A protein surface crowded with arginine and lysine, yet interrupted by exposed nonpolar side chains, poses a mixed chemical problem: a binder must accommodate charged groups that favor water beside groups that avoid it. The site considered here, on the ribonuclease P protein component from Candidatus Aminicenantes, was of this kind. All structures were modeled, and every effect on binding was a prediction rather than a measurement.

The target sequence was: MDERLRPVERIRRKKDFIELYRKGRRLRGRYFHLVFQPNGLEYSRMAVVVSRKIGKATVRNRLKRLVRELFRRNKNFLPGPLDLIFIAQGDAGERNREELAADFMAVLQKLAS

The starting design, a 67-residue minibinder, was: QSEELIEERLDLFRAFLEEFAGLEEDEPEFKRYYNEFKKRILAARGASEEVYIDINYKFLKKVADIQ

Predicted starting complex, target first:
């Protein structure tokens, strides 16, 4: 029903982000680099980072919304509560929704195996 | 390759400065951190990805500790 990602499901503290980046496992997609690890919570948390290099604010915000939506819709497929960082690759801003969703799902599937 | 790995690290660091440190690209602080990081990671050209990750982590932490 609620289609928004709850505030607690975002990684907001600098320390949590940095620790995840250092200790997390890594998976590469074509348009997204994923860093992740178990978090010991009852729910998964995520961050999506998109540099200004990728495009204008509208393009970057669209990417962030898409990744958050895809995470929200698919978080129940995760193998337990995880912290995850999705890092947009250089040409991700030029891709349509279908291409980005396919890559997101491919990366998520690697995580589940 | 090495170029792709370096580009990924530059993108992550730029995004961290913008999203978590709240720095704008035109600010002197942004430029100092970014240029210092870029110089360091380029000096490590040819290194393993783990070396680039370690360099990235150290610079992220440096920014977070100051900010």
């Amino acid at each position: 029903m609620d289609e928004r990602l709850r505030p607690v499901e975002r990684i907001r503290r600098k320390k949590d982000f940095i620790e995840l980046y250092r200790k997390g496992r890594r998976l590469r997609g074509r348009y997204f680099h994923l860093v992740f690890q178990p978090n010991g919570l009852e729910y998964s948390r995520m961050a999506v980072v998109v540099s200004r290099k990728i495009g204008k604010a509208t393009v970057r915000n669209r990417l962030k919304r898409l990744v958050r939506e895809l995470f929200r819709r698919n978080k129940n497929f995760l193998p337990g509560p995880l912290d995850l960082i999705f890092i947009a690759q250089g040409d991700a801003g030029e891709r349509n929704r279908e291409e980005l969703a396919a890559d997101f799902m491919a990366v998520l599937q690697k995580l589940a195996s | 390759q090495s170029e792709e790995l370096i580009e990924e690290r530059l993108d992550l660091f730029r995004a961290f400065l913008e999203e978590f440190a709240g720095l704008e690209e035109d600010e002197p602080e942004f430029k100092r951190y970014y240029n210092e990081f870029k110089k360091r990671i380029l000096a490590a050209r040819g290194a393993s990805e783990e070396v680039y990750i370690d360099i990235n982590y150290k610079f992220l932490k440096k920014v977070a500790d100051i900010q």

The binder engaged the site through helices 1 and 3. Its Leu12, Phe16, Phe20, Ile53, Tyr57 and Leu60 covered a patch formed by target Phe17, Ile18 and Tyr21, while its glutamates paired with target Arg28, Arg52, Lys53 and Lys64. A script chose the mutations, and each candidate was built from and compared with the incumbent, the best design up to that point.

Relative to the starting design, Phe16Tyr+Glu18Met+Tyr57Asp was predicted to bind far worse. On helix 1, Phe16 had rested against target Phe17 and Ile18, and Glu18 against target Arg52; on helix 3, Tyr57 had covered target Ile18 and Arg22. The candidate could not be placed reliably. Added polarity over the nonpolar patch was a plausible cause, but no single mutation could be blamed.

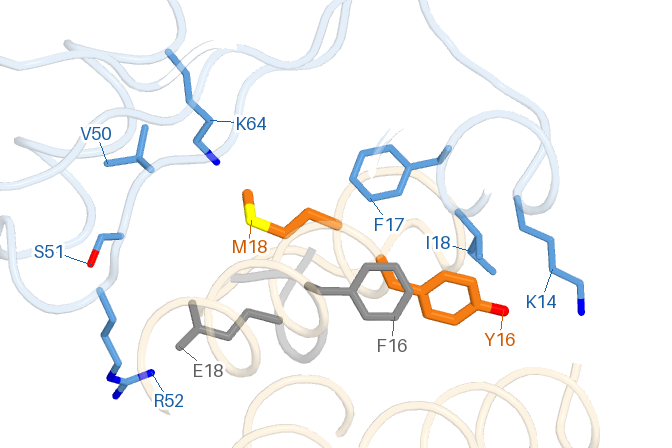
Phe16Tyr and Glu18Met are shown near target Phe17, Ile18 and Arg52, with old side chains gray, new ones orange and target residues blue. Only one of the repeated predictions is pictured each time, with dashes for its possible hydrogen bonds; a bond that most other predictions lack is treated as absent in the text.

As for Glu8Tyr, the binder ended up with weaker predicted binding. Glu8, on helix 1, had formed a salt bridge with target Arg28, which a neutral tyrosine cannot reproduce. That loss may have explained the result, although the model gave no dependable arrangement of the new complex.

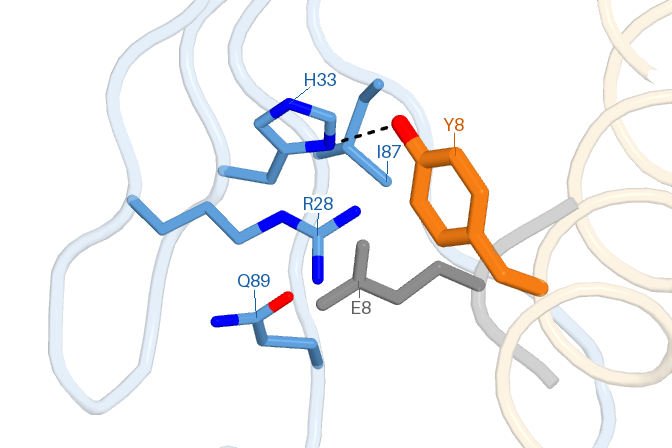
Glu8Tyr is shown with target Arg28, His33, Ile87 and Gln89.

Following Leu60Lys, the binder was expected to hold the target far less tightly. Leu60, on helix 3, had lain against target Ile18 and Tyr21. No reliable binding geometry emerged for the lysine variant, consistent with the cost of burying a charge against nonpolar side chains.

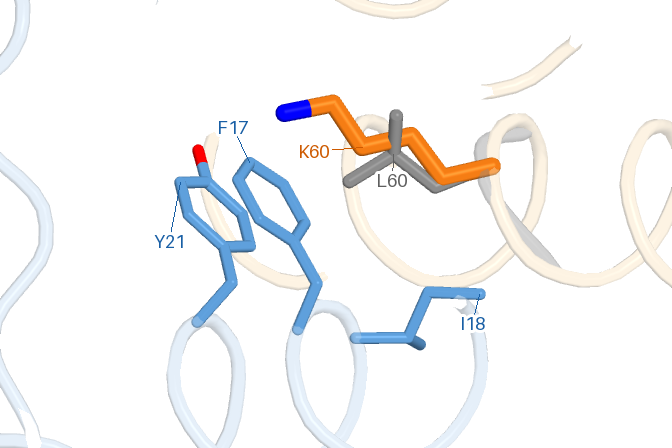
Leu60Lys is overlaid on the earlier design's pose beside target Phe17, Ile18 and Tyr21.

The computed result for Tyr57Asp alone was weaker binding. Aspartate might have complemented target Arg22, but it lacks the broad ring that had covered both that residue and target Ile18. The candidate's placement was uncertain; the outcome suggested that surface coverage mattered more than charge at this helix 3 position.

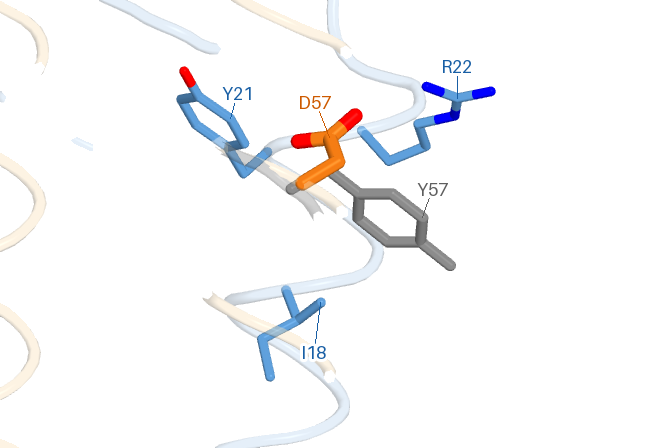
Tyr57Asp is overlaid on the earlier design's pose beside target Ile18, Tyr21 and Arg22.

In our computational screen, Glu24Asp was predicted to leave binding about unchanged. Shortening this loop residue removed its salt bridge with target Arg52, while binder Glu8 gained contact with target Ile87. Either the bridge contributed little or its loss was offset. The mutation was not retained.

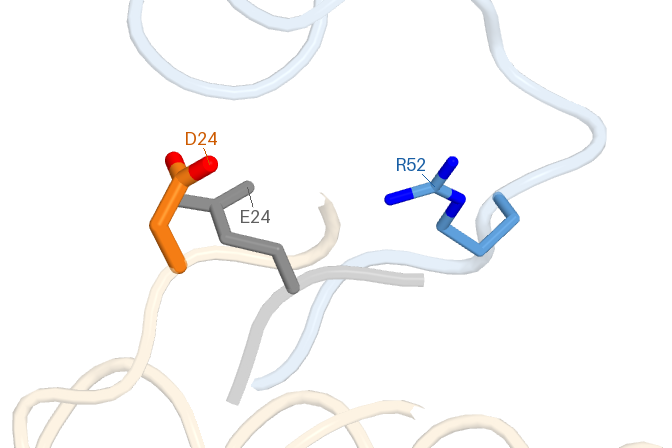
Glu24Asp is shown with target Arg52.

Against the incumbent, Arg9Val+Phe16Ser+Glu49Gln gave worse predicted binding. On helix 1, Val9 lost the arginine's hydrogen bond to target Tyr21, and Ser16 only grazed target Phe17, where phenylalanine had covered both it and Ile18. On helix 3, Gln49 gave up the salt bridge to target Arg28. The binder shifted, gaining polar contacts elsewhere but also losing the bridge from its Glu8 to that arginine. The individual effects could not be separated.

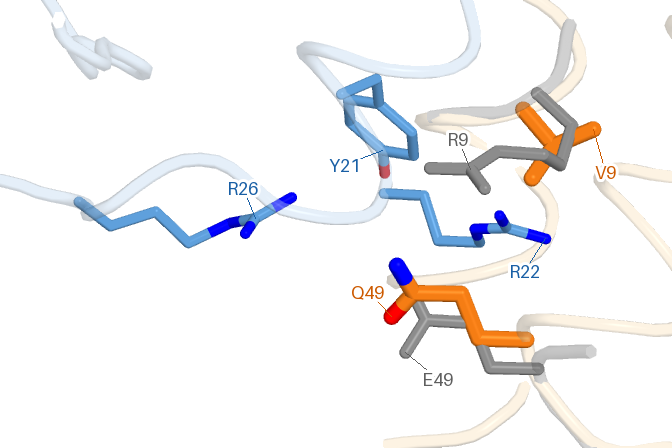
Arg9Val and Glu49Gln are shown near target Tyr21, Arg22 and Arg26, with the old binder overlaid on the new pose.

With Glu8Ala+Ala15Gly+Phe20Tyr, modeled binding ended up far worse. These helix 1 positions had supplied, respectively, a salt bridge to target Arg28, contact with target Val49, and packing against target Lys14 and Phe17. No trustworthy complex was obtained. The missing charge and glycine's tendency to destabilize helices may both have contributed, while the effect of the tyrosine remained unresolved.

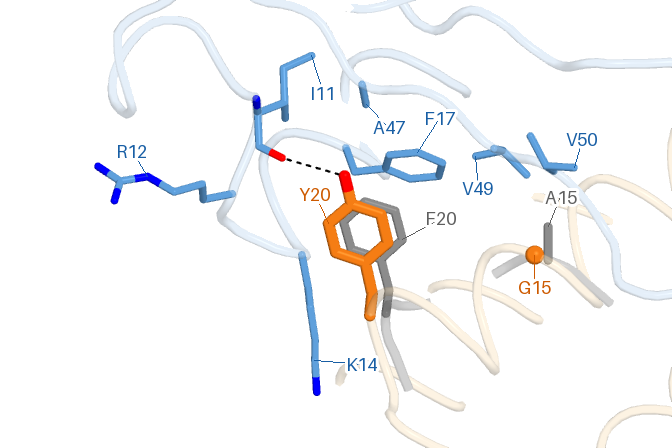
Phe20Tyr and Ala15Gly are shown with target Ile11, Lys14, Phe17 and Val49.

After Glu7Asp, the binder was expected to bind about as tightly as the incumbent. The shorter acid on helix 1 kept the salt bridge to target Lys53, perhaps because a flexible lysine can adjust its reach, and binder Glu8 gained contact with target His33. The starting design remained the incumbent.

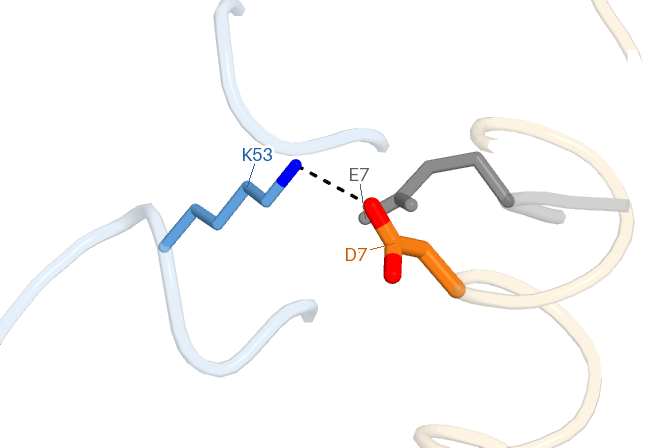
Glu7Asp is shown with target Lys53.

Computation for Arg14Glu indicated weaker binding. Binder Arg14, on helix 1, had sat near the like charge of target Lys53, whereas the glutamate lay against target Arg52 and formed a salt bridge with it. These apparently favorable changes did not explain the result.

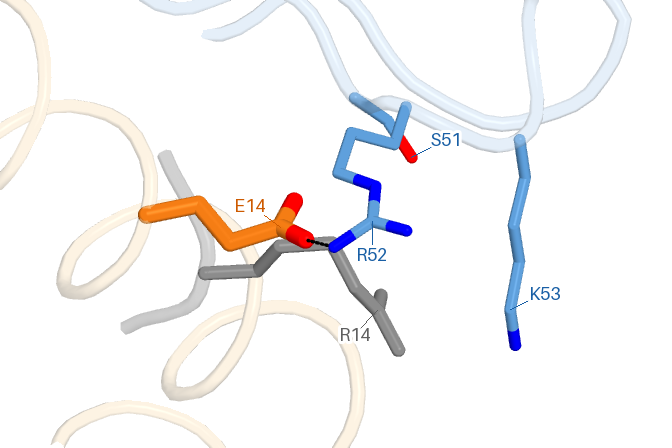
Arg14Glu is shown with target Ser51, Arg52 and Lys53.

In the screen, Asn56Leu was predicted to strengthen binding greatly. Asn56, on helix 3, had both touched and hydrogen-bonded to target Tyr21; leucine kept only the packing. A nonpolar side chain probably suited the aromatic ring better and cost less to remove from water. Elsewhere, binder Glu8 and Lys61 gained contacts with target Ile87 and Ile18, respectively, and binder Asp11 gained a hydrogen bond to the backbone of target Arg52. This candidate became the incumbent.

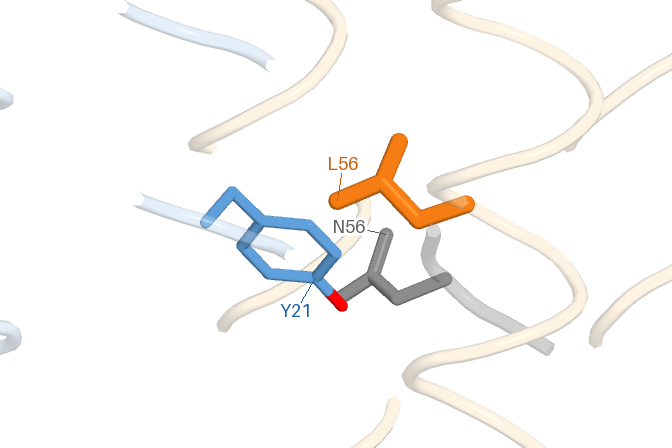
Asn56Leu is shown with target Tyr21.

Compared with the new incumbent, Asp11Ala+Phe16Met+Leu56Phe was predicted to bind far worse. On helix 1, Ala11 touched target Lys53 but lost the aspartate's hydrogen bonds to target Ser51 and the Arg52 backbone. Binder Met16 kept target Phe17 while exchanging Lys14 and Ile18 for Val49, and binder Phe56 still met target Tyr21. Hydrogen bonds from binder Glu8 and Arg9 also disappeared. Any of the three mutations could have contributed.

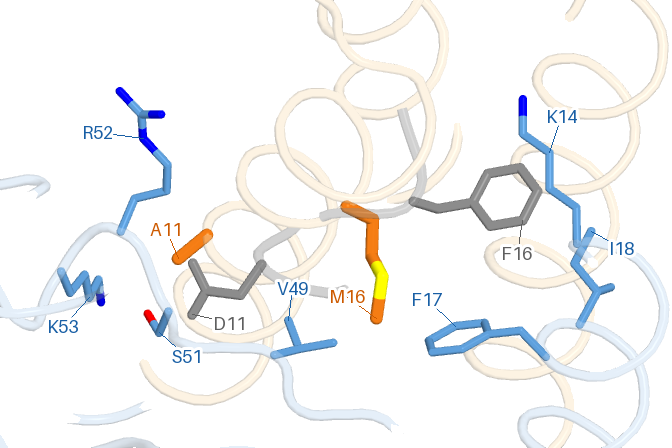
Phe16Met and Asp11Ala are shown with target Phe17, Ile18, Val49, Ser51 and Arg52.

As for Phe16Met+Leu60Ile+Ala64Ser, predicted binding ended up much weaker. Binder Met16 retained the phenylalanine's partners, and Ser64 on helix 3 hydrogen-bonded to target Lys14, which alanine had simply touched. Binder Ile60, however, met target Lys14 instead of Phe17, Ile18 and Tyr21. The binder moved, and its Glu19 lost a salt bridge to target Lys64. A poorer fit over the nonpolar patch seemed likely, although no mutation was tested alone.

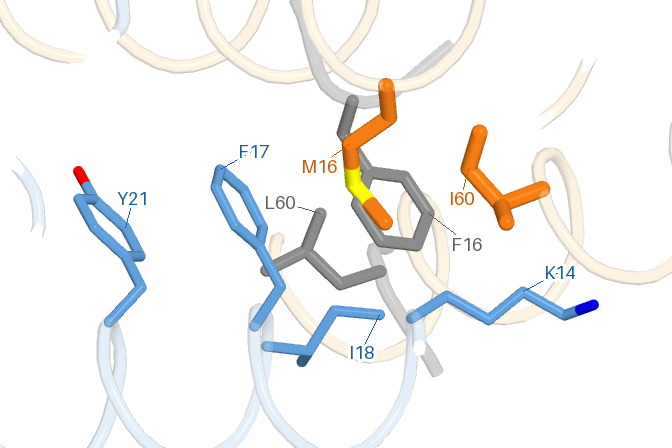
Phe16Met and Leu60Ile are shown with target Lys14, Phe17, Ile18 and Tyr21.

Following Glu25Gln, the binder was expected to bind less tightly. In the incumbent, this loop glutamate formed a salt bridge with target Arg52; glutamine made only a hydrogen bond. Because the two side chains are similar in size, the comparison pointed to the charge itself as useful.

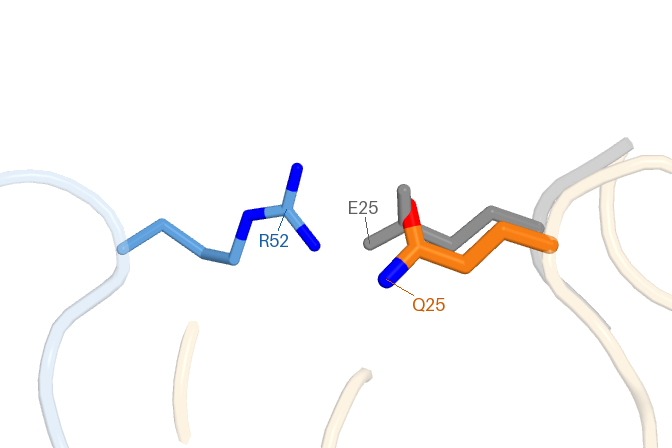
Glu25Gln is shown with target Arg52.

The computed outcome for Glu8Gln was far weaker binding. Glutamine stayed against target Ile87 and hydrogen-bonded to target Gln89, but lost the salt bridge to target Arg28 and the hydrogen bond to target His33. Binder Glu49 also lost its bridge to the same arginine. Together with Glu8Tyr, this suggested that a negative charge here anchored a wider polar network.

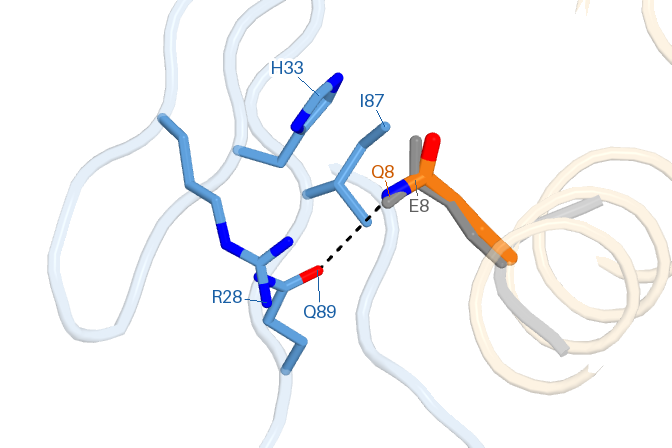
Glu8Gln is shown with target Arg28, His33, Ile87 and Gln89.

Our screen predicted that Phe20Ile would weaken binding sharply. In the incumbent, the ring spanned target Ile11, Arg12, Arg13, Lys14 and Phe17. Isoleucine no longer reached target Ile11 or Arg13, and binder Lys61 lost contact with target Ile18. Nonpolar character alone appeared insufficient without the reach of an aromatic ring.

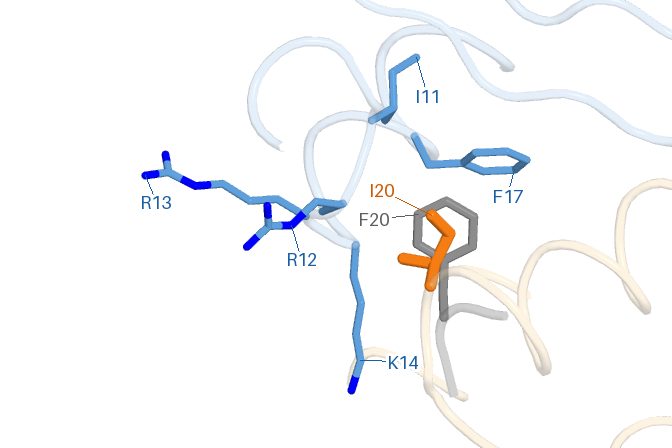
Phe20Ile is shown with target Ile11, Arg12, Arg13, Lys14 and Phe17.

Set against the incumbent, Glu50Asp gave far worse predicted binding. Neither residue at this helix 3 position made a persistent target contact, although binder Glu8 lost its hydrogen bond to target His33. The contacts did not readily account for so large an effect; aspartate's lower helix propensity was one possible cause.

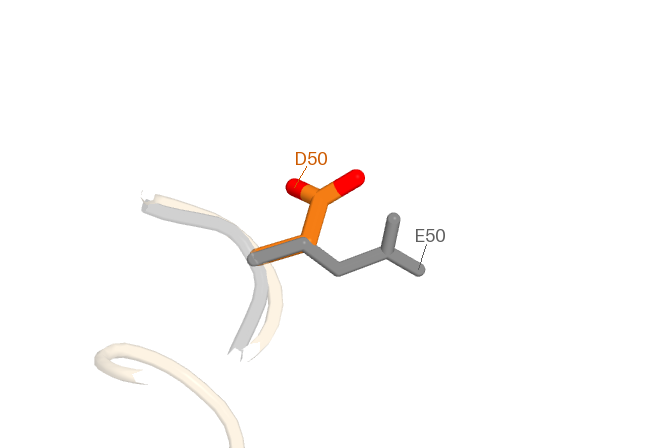
Glu50Asp is shown with no target residue close enough to be drawn.

With Arg9Gln+Leu12Val+Phe20Tyr, the binder ended up with better predicted binding. On helix 1, Gln9 kept the hydrogen bond to target Tyr21 without placing a positive charge near target Arg26 and Arg28. Binder Val12 touched target Phe17 and Tyr21, where leucine had touched Tyr21, Val49 and Ile87. Binder Tyr20 preserved the ring's contacts and added a hydrogen bond to the backbone of target Ile11, while binder Leu60 lost contact with target Tyr21. Reduced repulsion and the added bond were plausible benefits, but neither was isolated. All three mutations were carried forward.

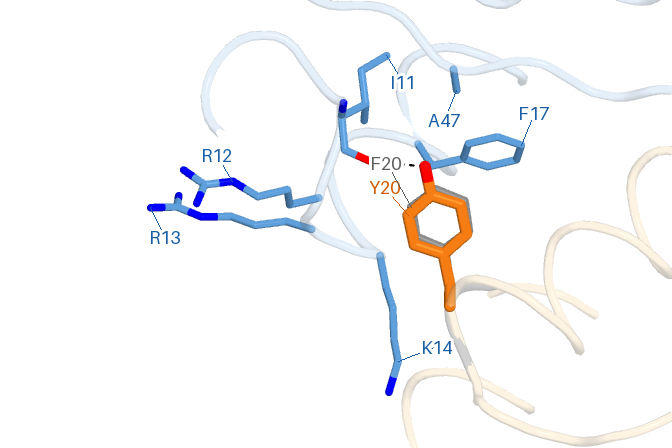
Phe20Tyr is shown with target Ile11, Arg12, Arg13, Lys14 and Phe17.

After Ala21Ile, the binder was expected to bind about as tightly as the incumbent. On helix 1, alanine had only brushed target Lys14, and isoleucine made fuller contact with it. That extra surface apparently added little, and the mutation was not kept.

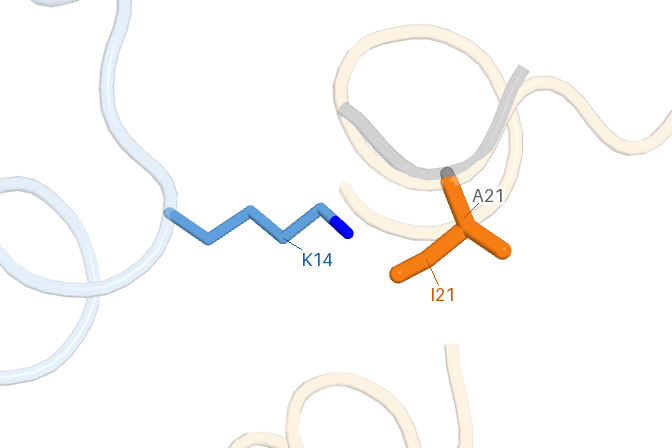
Ala21Ile is shown with target Lys14.

The best design overall carried Arg9Gln+Leu12Val+Phe20Tyr+Asn56Leu. It was predicted to bind far better than the starting design, and its interface was modeled with confidence.

Its sequence was: QSEELIEEQLDVFRAFLEEYAGLEEDEPEFKRYYNEFKKRILAARGASEEVYIDILYKFLKKVADIQ

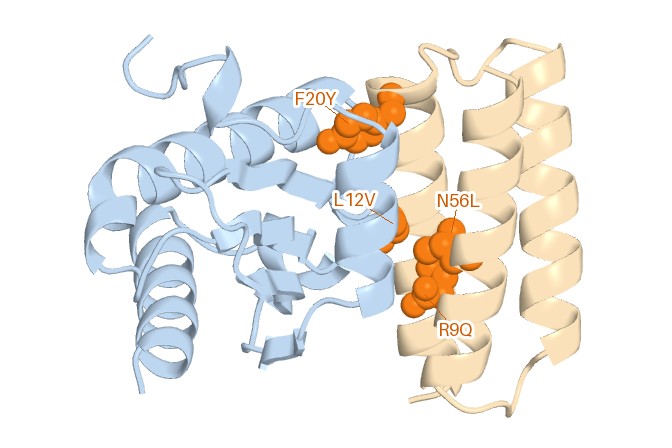
The final complex is shown with the target pale blue, the binder pale orange and side chains that differ from the start as orange spheres.

The predictions favored a closely fitted nonpolar center over target Phe17, Ile18 and Tyr21: leucine at binder positions 56 and 60, and aromatic rings at 20 and 57. Phenylalanine at 16 was also preferred, although its replacements were tested only in combination. Gln9, Val12 and Tyr20 were favored as a set, combining packing with neutral hydrogen bonding.

Around this center, the predictions favored specifically placed acids, most clearly binder Glu8 against target Arg28 and binder Glu25 against target Arg52. Binder Asp11, Glu19 and Glu49 made further polar contacts whose value was not isolated, and either acid served at position 7. The changes to avoid, according to the models, were neutralizing Glu8 or Glu25, putting charge on the nonpolar patch and removing the aromatic rings. Arg14Glu and Glu50Asp were also disfavored, so neither a new salt bridge nor a conservative change outside the contact surface could be assumed to preserve predicted binding.